Sequence variants of a minibinder against a bacterial Cu-Zn superoxide dismutase

The target is a bacterial Cu-Zn superoxide dismutase, an enzyme that converts superoxide to oxygen and hydrogen peroxide. The site consists of β-strands bearing charged and polar side chains, beside a partly hydrophobic patch formed by a loop and a helix.

Target sequence: MANLIWRWITRLGTVLLLMMTLACNQQPTPNAGTAQAILQGTSDPATVAGVVNFKETDAGLEIEANLTQAPDGIHGFHVHESGSCADEGNAAGGHYNPDNVKHGLLVRDGFANAHAGDLGNVEISQGRATYRATLPGLTLSNGDYPIAGRAVILHEKADDFGQPTGNAGGRIGCGTITPTT

Starting binder sequence: MKDYPRYFVTIYDRDPETGNLTTYYFIVPANEVDLPELSIDDPESVERLEEKYGGNVQAVERV

The two are predicted to dock like this:
Amino acid sequence: MANLIWRWITRLGTVLLLMMTLACNQQPTPNAGTAQAILQGTSDPATVAGVVNFKETDAGLEIEANLTQAPDGIHGFHVHESGSCADEGNAAGGHYNPDNVKHGLLVRDGFANAHAGDLGNVEISQGRATYRATLPGLTLSNGDYPIAGRAVILHEKADDFGQPTGNAGGRIGCGTITPTT
Amino acid sequence: MKDYPRYFVTIYDRDPETGNLTTYYFIVPANEVDLPELSIDDPESVERLEEKYGGNVQAVERV
């Protein structure tokens, strides 16, 4: 299949029609917010390395984490309420839970039955992992569940989805969620 | 008009270039893969999800 957009742009006889078609068919796209958290080890910074990218879309907040150094196994992965990684990540406070509801998995359970920060687990193999989720209703700056300026925490153990916080153990990685647009 | 049932899906996908394991969580209505319902125990549900999204389906749970 030929590149239809490229062929349209290169046709000289339709420059005005292409401009009119582009204007008629292109609506202004709302500025999509983006943010990034740089994950580092909470005790020794070299023990965890990763980048978490956040992008607002019409489908929800897209979260993509790329870990390049972490202990192998399954690890809880959550947004915590405060954006401080001081005190080996303890300064981040608890899970981001603005509705004061039970622990769960936000994608699966929704805001009524999961903390707004309940991102579930990531499995790390040979020190590496990627995590992807799209979270309807999460945002960076506006709405009922903004997460910019908060922190991402990688936990020592798996989130078992038990109460009150999934029994994931200590905090081994932390990064502050910083807007990039 | 009836809404299609929606499902929480977990996929594990190994990147062939790096060997990275990706954990992917999402919600999908059954009609997104042209079925009236999905089940982890239905081979056609799994096959269509894997064709569309890649990787290996680990969970299909109605929400």

All structures and effects on binding are computed, and should be read as plausible estimates rather than measurements. The binder has 63 residues, and every residue cited with a higher number belongs to the target. At the start, binder strand 2 pairs with the target strand through backbone hydrogen bonds to T130 and R132, while binder F8, Y25 and I27 face the patch around L105 and V107. Each mutant is built on, and compared with, the best design so far, called the template.

1. The double mutant T22Y/Y25V scores far below the template. Both positions lie in strand 2, where T22 rests against T130 and R132, and Y25 contacts L105, V107, G120 and Y131 while hydrogen bonding to the N121 backbone. The mutant cannot be placed reliably on the target. Valine may be too short to reach the hydrophobic patch, but its effect cannot be separated from that of the bulkier residue at 22.

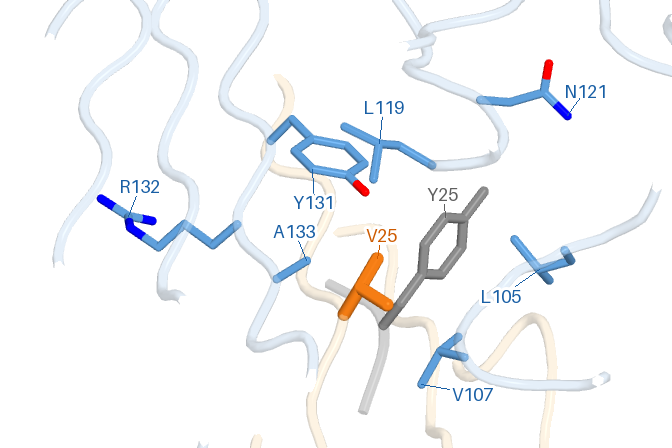
Y25V near target L105, V107 and Y131, with the old side chain in gray, the new one in orange and target residues in blue. Dashes in these pictures mark polar contacts in a single prediction; a bond that most other predictions lack is treated as absent in the text.

2. F8W with T23I is predicted to be strongly deleterious. In the template, F8 of strand 1 lies against L105, V107 and R108, and T23 of strand 2 forms backbone hydrogen bonds with T130 and R132. No dependable binding mode emerges for the mutant. The larger indole could crowd the patch, or isoleucine could disturb the surroundings of the paired strands.

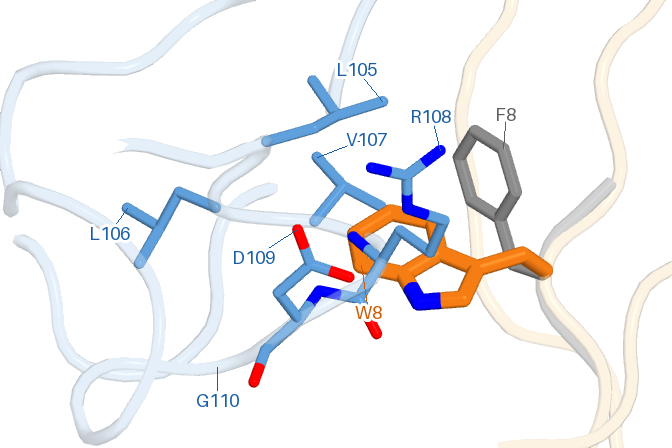
F8W, overlaid on the template's pose, beside target L105, V107 and R108.

3. Predicted affinity is lower for L21N. L21, in strand 2, leans on E123 and pairs its backbone with T130, whereas the mutant's position on the target is uncertain. Asparagine could make the same backbone bonds, which suggests that the nonpolar leucine side chain itself contributes.

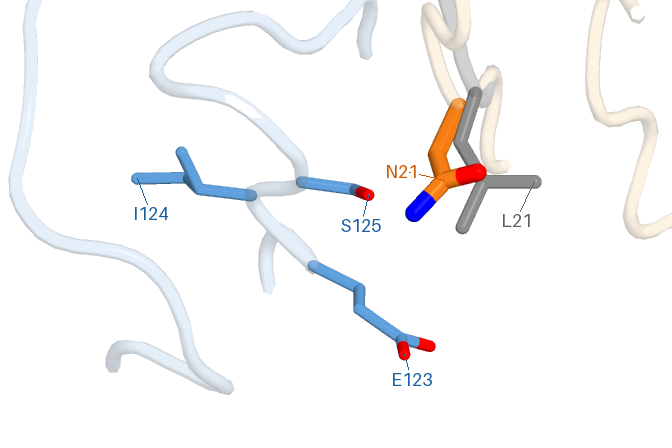
L21N with target E123, I124 and S125.

4. Combining F8E and N20W gives a much lower predicted affinity. N20, early in strand 2, touches and hydrogen bonds to R128, and F8 covers the hydrophobic patch. The mutant yields no trustworthy complex. A carboxylate would probably be costly to bury against L105 and V107, even with R108 nearby, although the tryptophan may also be responsible.

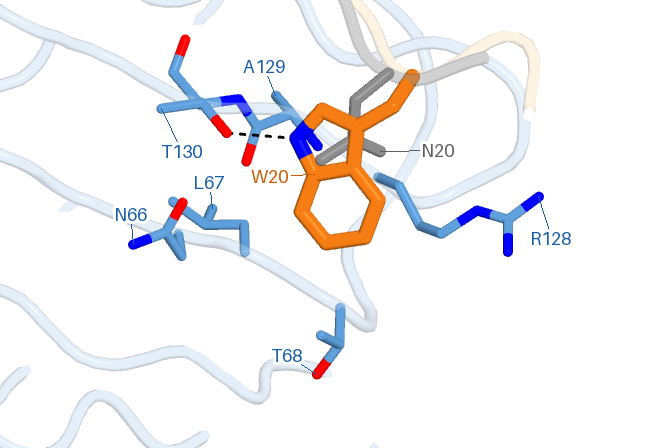
N20W near target R128, A129 and T130.

5. N20I is predicted to be beneficial. Isoleucine gives up the hydrogen bond to R128 but stays against that residue and also reaches A129. Nonpolar contact here appears to be worth more than the polar bond, and a β-branched residue may also suit the strand. N20I is carried forward in the template.

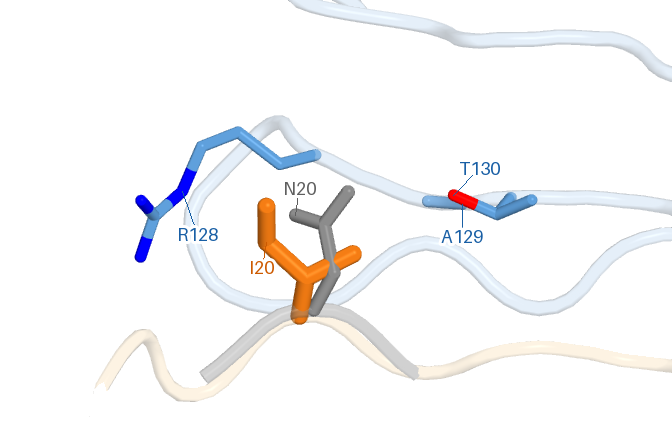
N20I beside target R128, A129 and T130.

6. The R14G/L21M mutant scores below the new template. R14, in strand 1, hydrogen bonds to S125, while glycine makes no consistent contact with the target. M21 keeps the backbone pairing with T130 but lacks leucine's contact with E123. Either loss could matter, as could the flexibility that glycine adds to a strand.

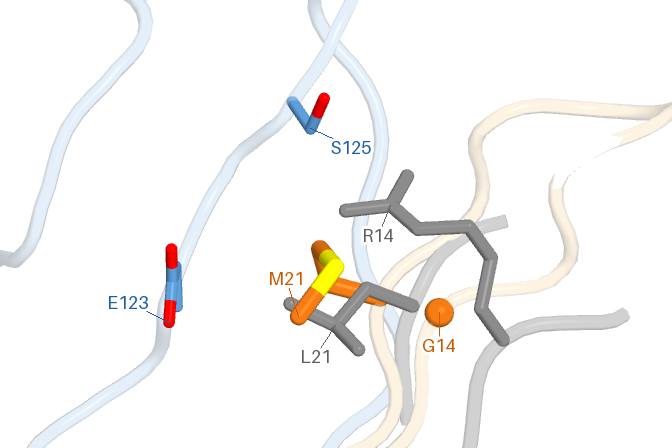
R14G and L21M with target E123 and S125.

7. With Y25F, predicted affinity is far lower. The change removes only the hydroxyl, the likely partner of the N121 backbone, yet the binder no longer docks convincingly. One possibility is that a rigid aromatic ring needs this polar anchor to sit well here, but there are no reliable mutant contacts to confirm it.

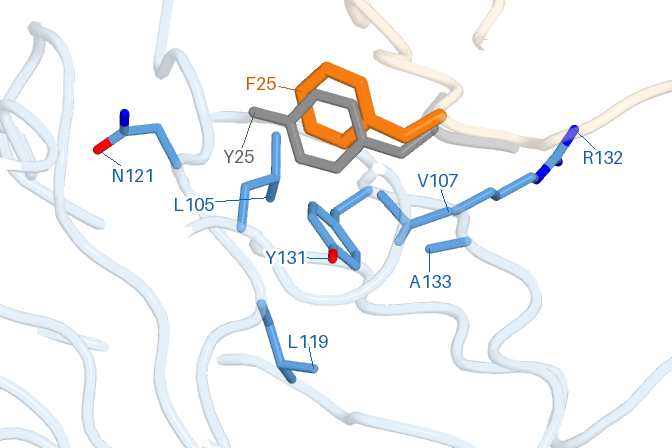
Y25F among target L105, V107, N121 and Y131.

8. Y12K together with Y24I scores above the template. In strand 1, Y12 only grazes E123, whereas lysine lies against it and forms a salt bridge. In strand 2, I24 retains the contact that tyrosine makes with R132. The new charge pair is a plausible source of the gain, but isoleucine's preference for strands could also help, and neither change is tested alone. Both enter the template.

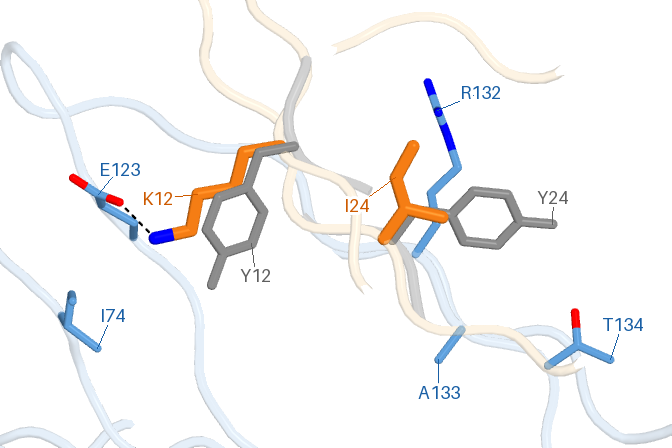
Y12K and Y24I near target E123, R132 and T134.

9. The pair F8Q and L21R is predicted to be strongly deleterious. Q8 still meets V107 and R108 but loses L105. R21 keeps leucine's contacts with E123 and T130, adds a salt bridge to E123 and reaches S125. These extra contacts do not rescue the mutant, perhaps because glutamine covers the hydrophobic patch poorly, or because R21 competes with K12 for the same carboxylate.

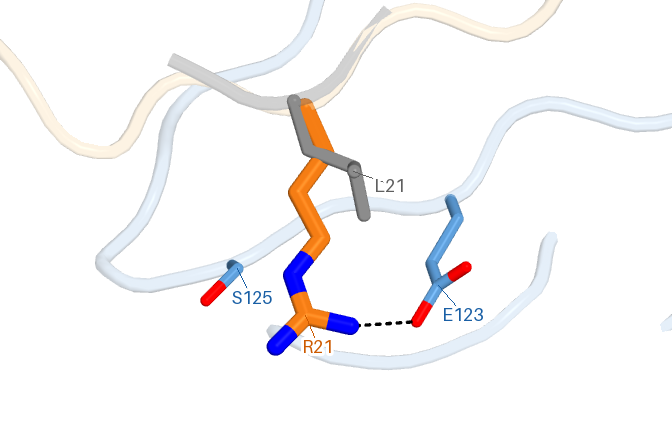
L21R beside target E123 and S125.

10. Predicted affinity is higher with Y25L. Leucine keeps L105 and Y131 as neighbors, while giving up tyrosine's contacts with V107, G120 and A133 and its hydrogen bond to N121. Its backbone now pairs with T134 as well as R132, so a more compact side chain may let the strands close further. The N121 bond is thus dispensable in the model, and the contrast with phenylalanine points to shape rather than hydrophobicity alone. Y25L is retained.

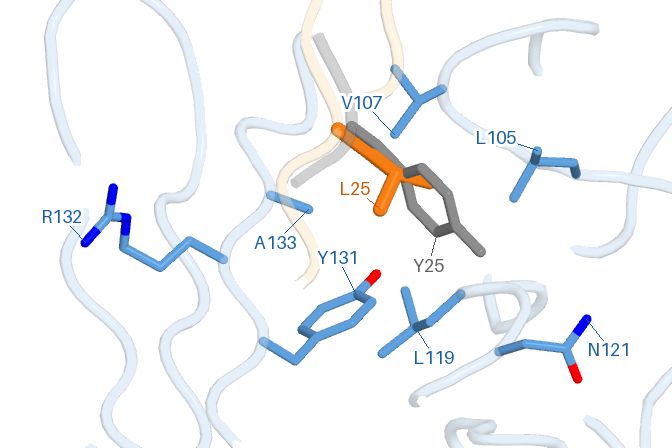
Y25L among target L105, N121, Y131 and R132.

11. I27F combined with E61S scores far below the template. I27, in strand 2, sits against V107, but phenylalanine holds no stable contact with the target. Position 61, in strand 3, only brushes R108 with either side chain. The contacts therefore suggest a poorly fitting ring at 27, although an effect of E61S on the binder's fold is not excluded.

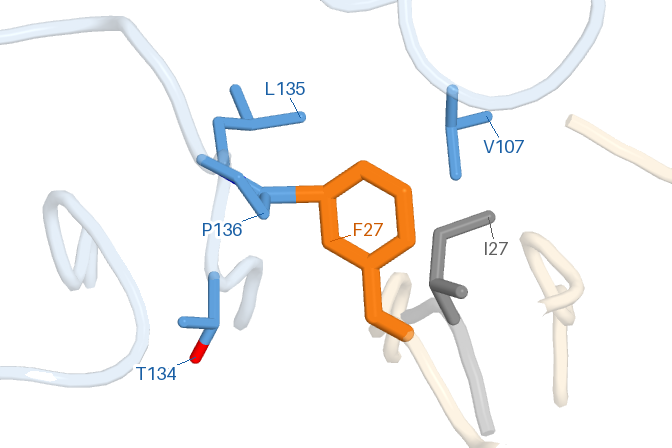
I27F near target V107, T134, L135 and P136.

12. V63Y, at the binder's C-terminus, is predicted to be deleterious. Valine makes only marginal contact with R108, and tyrosine lies against it more fully. The contacts do not explain the decline.

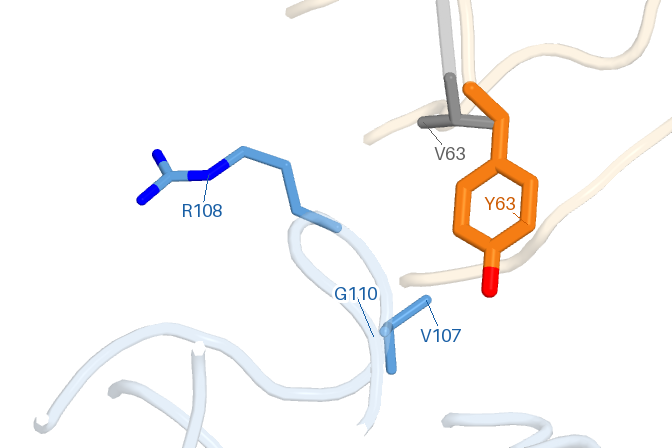
V63Y with target V107, R108 and G110.

13. For I20Y, predicted affinity is lower. Tyrosine stays against R128 and restores a hydrogen bond to it, but the A129 contact disappears, as does the bond between R128 and the backbone of binder loop residue T18. As with asparagine, hydrogen bonding from position 20 seems a poor substitute for the fit of isoleucine, and the ring may also draw R128 away from the loop.

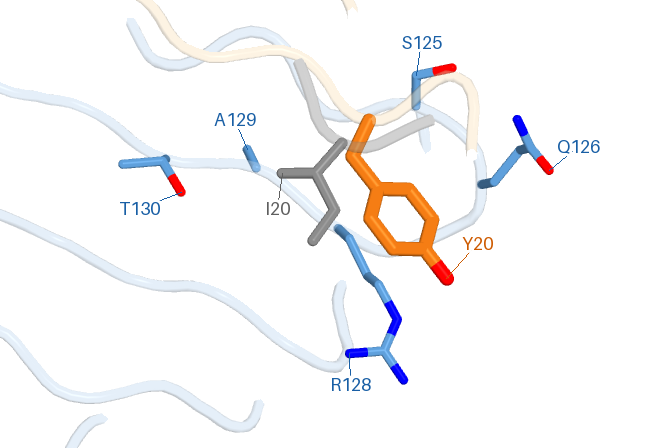
I20Y beside target R128, A129 and T130.

14. The L21S mutant scores far below the template. Serine preserves the backbone pairing with T130 but does not reach E123, and binder R14 loses its hydrogen bond to S125. The bulk of leucine may therefore both cover E123 and help position neighboring side chains.

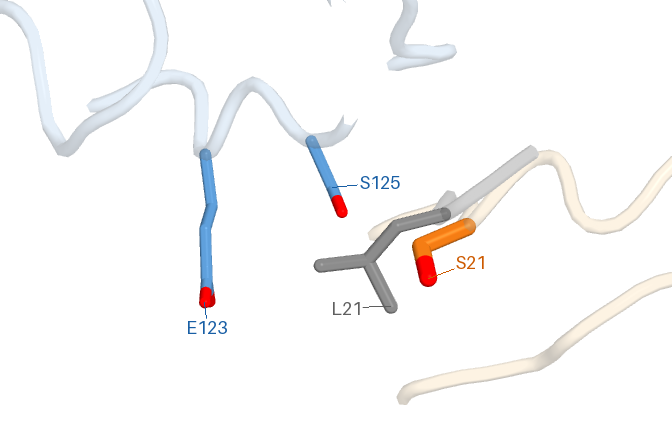
L21S near target E123 and S125.

15. L21M alone is predicted to be deleterious. Here methionine keeps both the E123 contact and the T130 backbone bond, but the binder shifts on the target. A flexible, unbranched chain may seat the strand less precisely than leucine does. This change could therefore also account for some of the decline in mutant 6, although the templates differ.

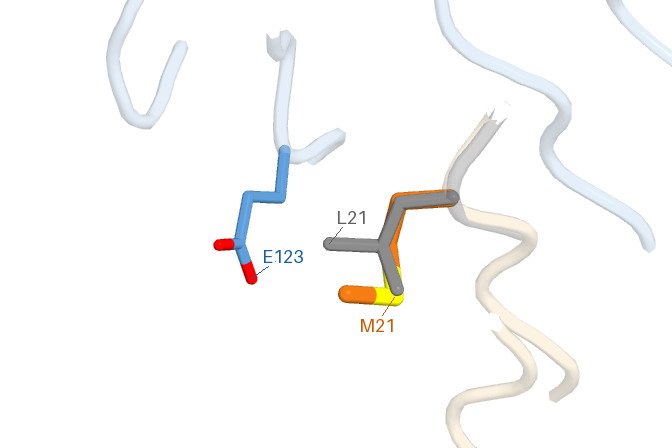
L21M beside target E123, with the template binder overlaid on the mutant's pose.

The best design overall is mutant 10, which carries Y12K, N20I, Y24I and Y25L. It scores far above the starting binder, and its interface is predicted with confidence.

Final binder sequence: MKDYPRYFVTIKDRDPETGILTTILFIVPANEVDLPELSIDDPESVERLEEKYGGNVQAVERV

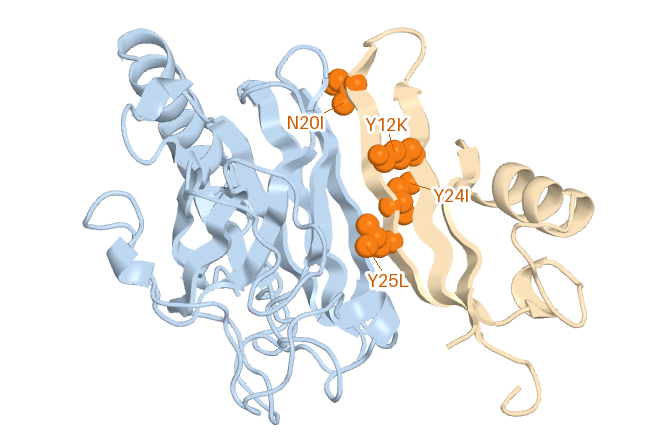
The final complex, with the target in pale blue, the binder in pale orange and the side chains changed by Y12K, N20I, Y24I and Y25L as orange spheres.

The predictions favor a binder whose strand 2 pairs with target T130, R132 and T134 through the backbone of positions 21, 23 and 25. Along this strand they favor branched aliphatic side chains: isoleucine at 20 against R128 and A129, leucine at 21 against E123, and leucine at 25 against L105 and Y131. The best design also places F8 and I27 on the patch around V107, I24 against R132, K12 in a salt bridge with E123 and R14 in a hydrogen bond with S125, though the evidence for these comes only from paired changes.

The predictions disfavor asparagine or tyrosine at 20, small polar residues or methionine at 21, phenylalanine at 25 and tyrosine at 63. Every double mutant that replaces F8 or I27 also fares much worse. Overall, the modelled site prefers closely fitting, medium-sized nonpolar side chains on a well-paired strand, and extra bulk or an additional side-chain hydrogen bond is no assurance of higher predicted affinity.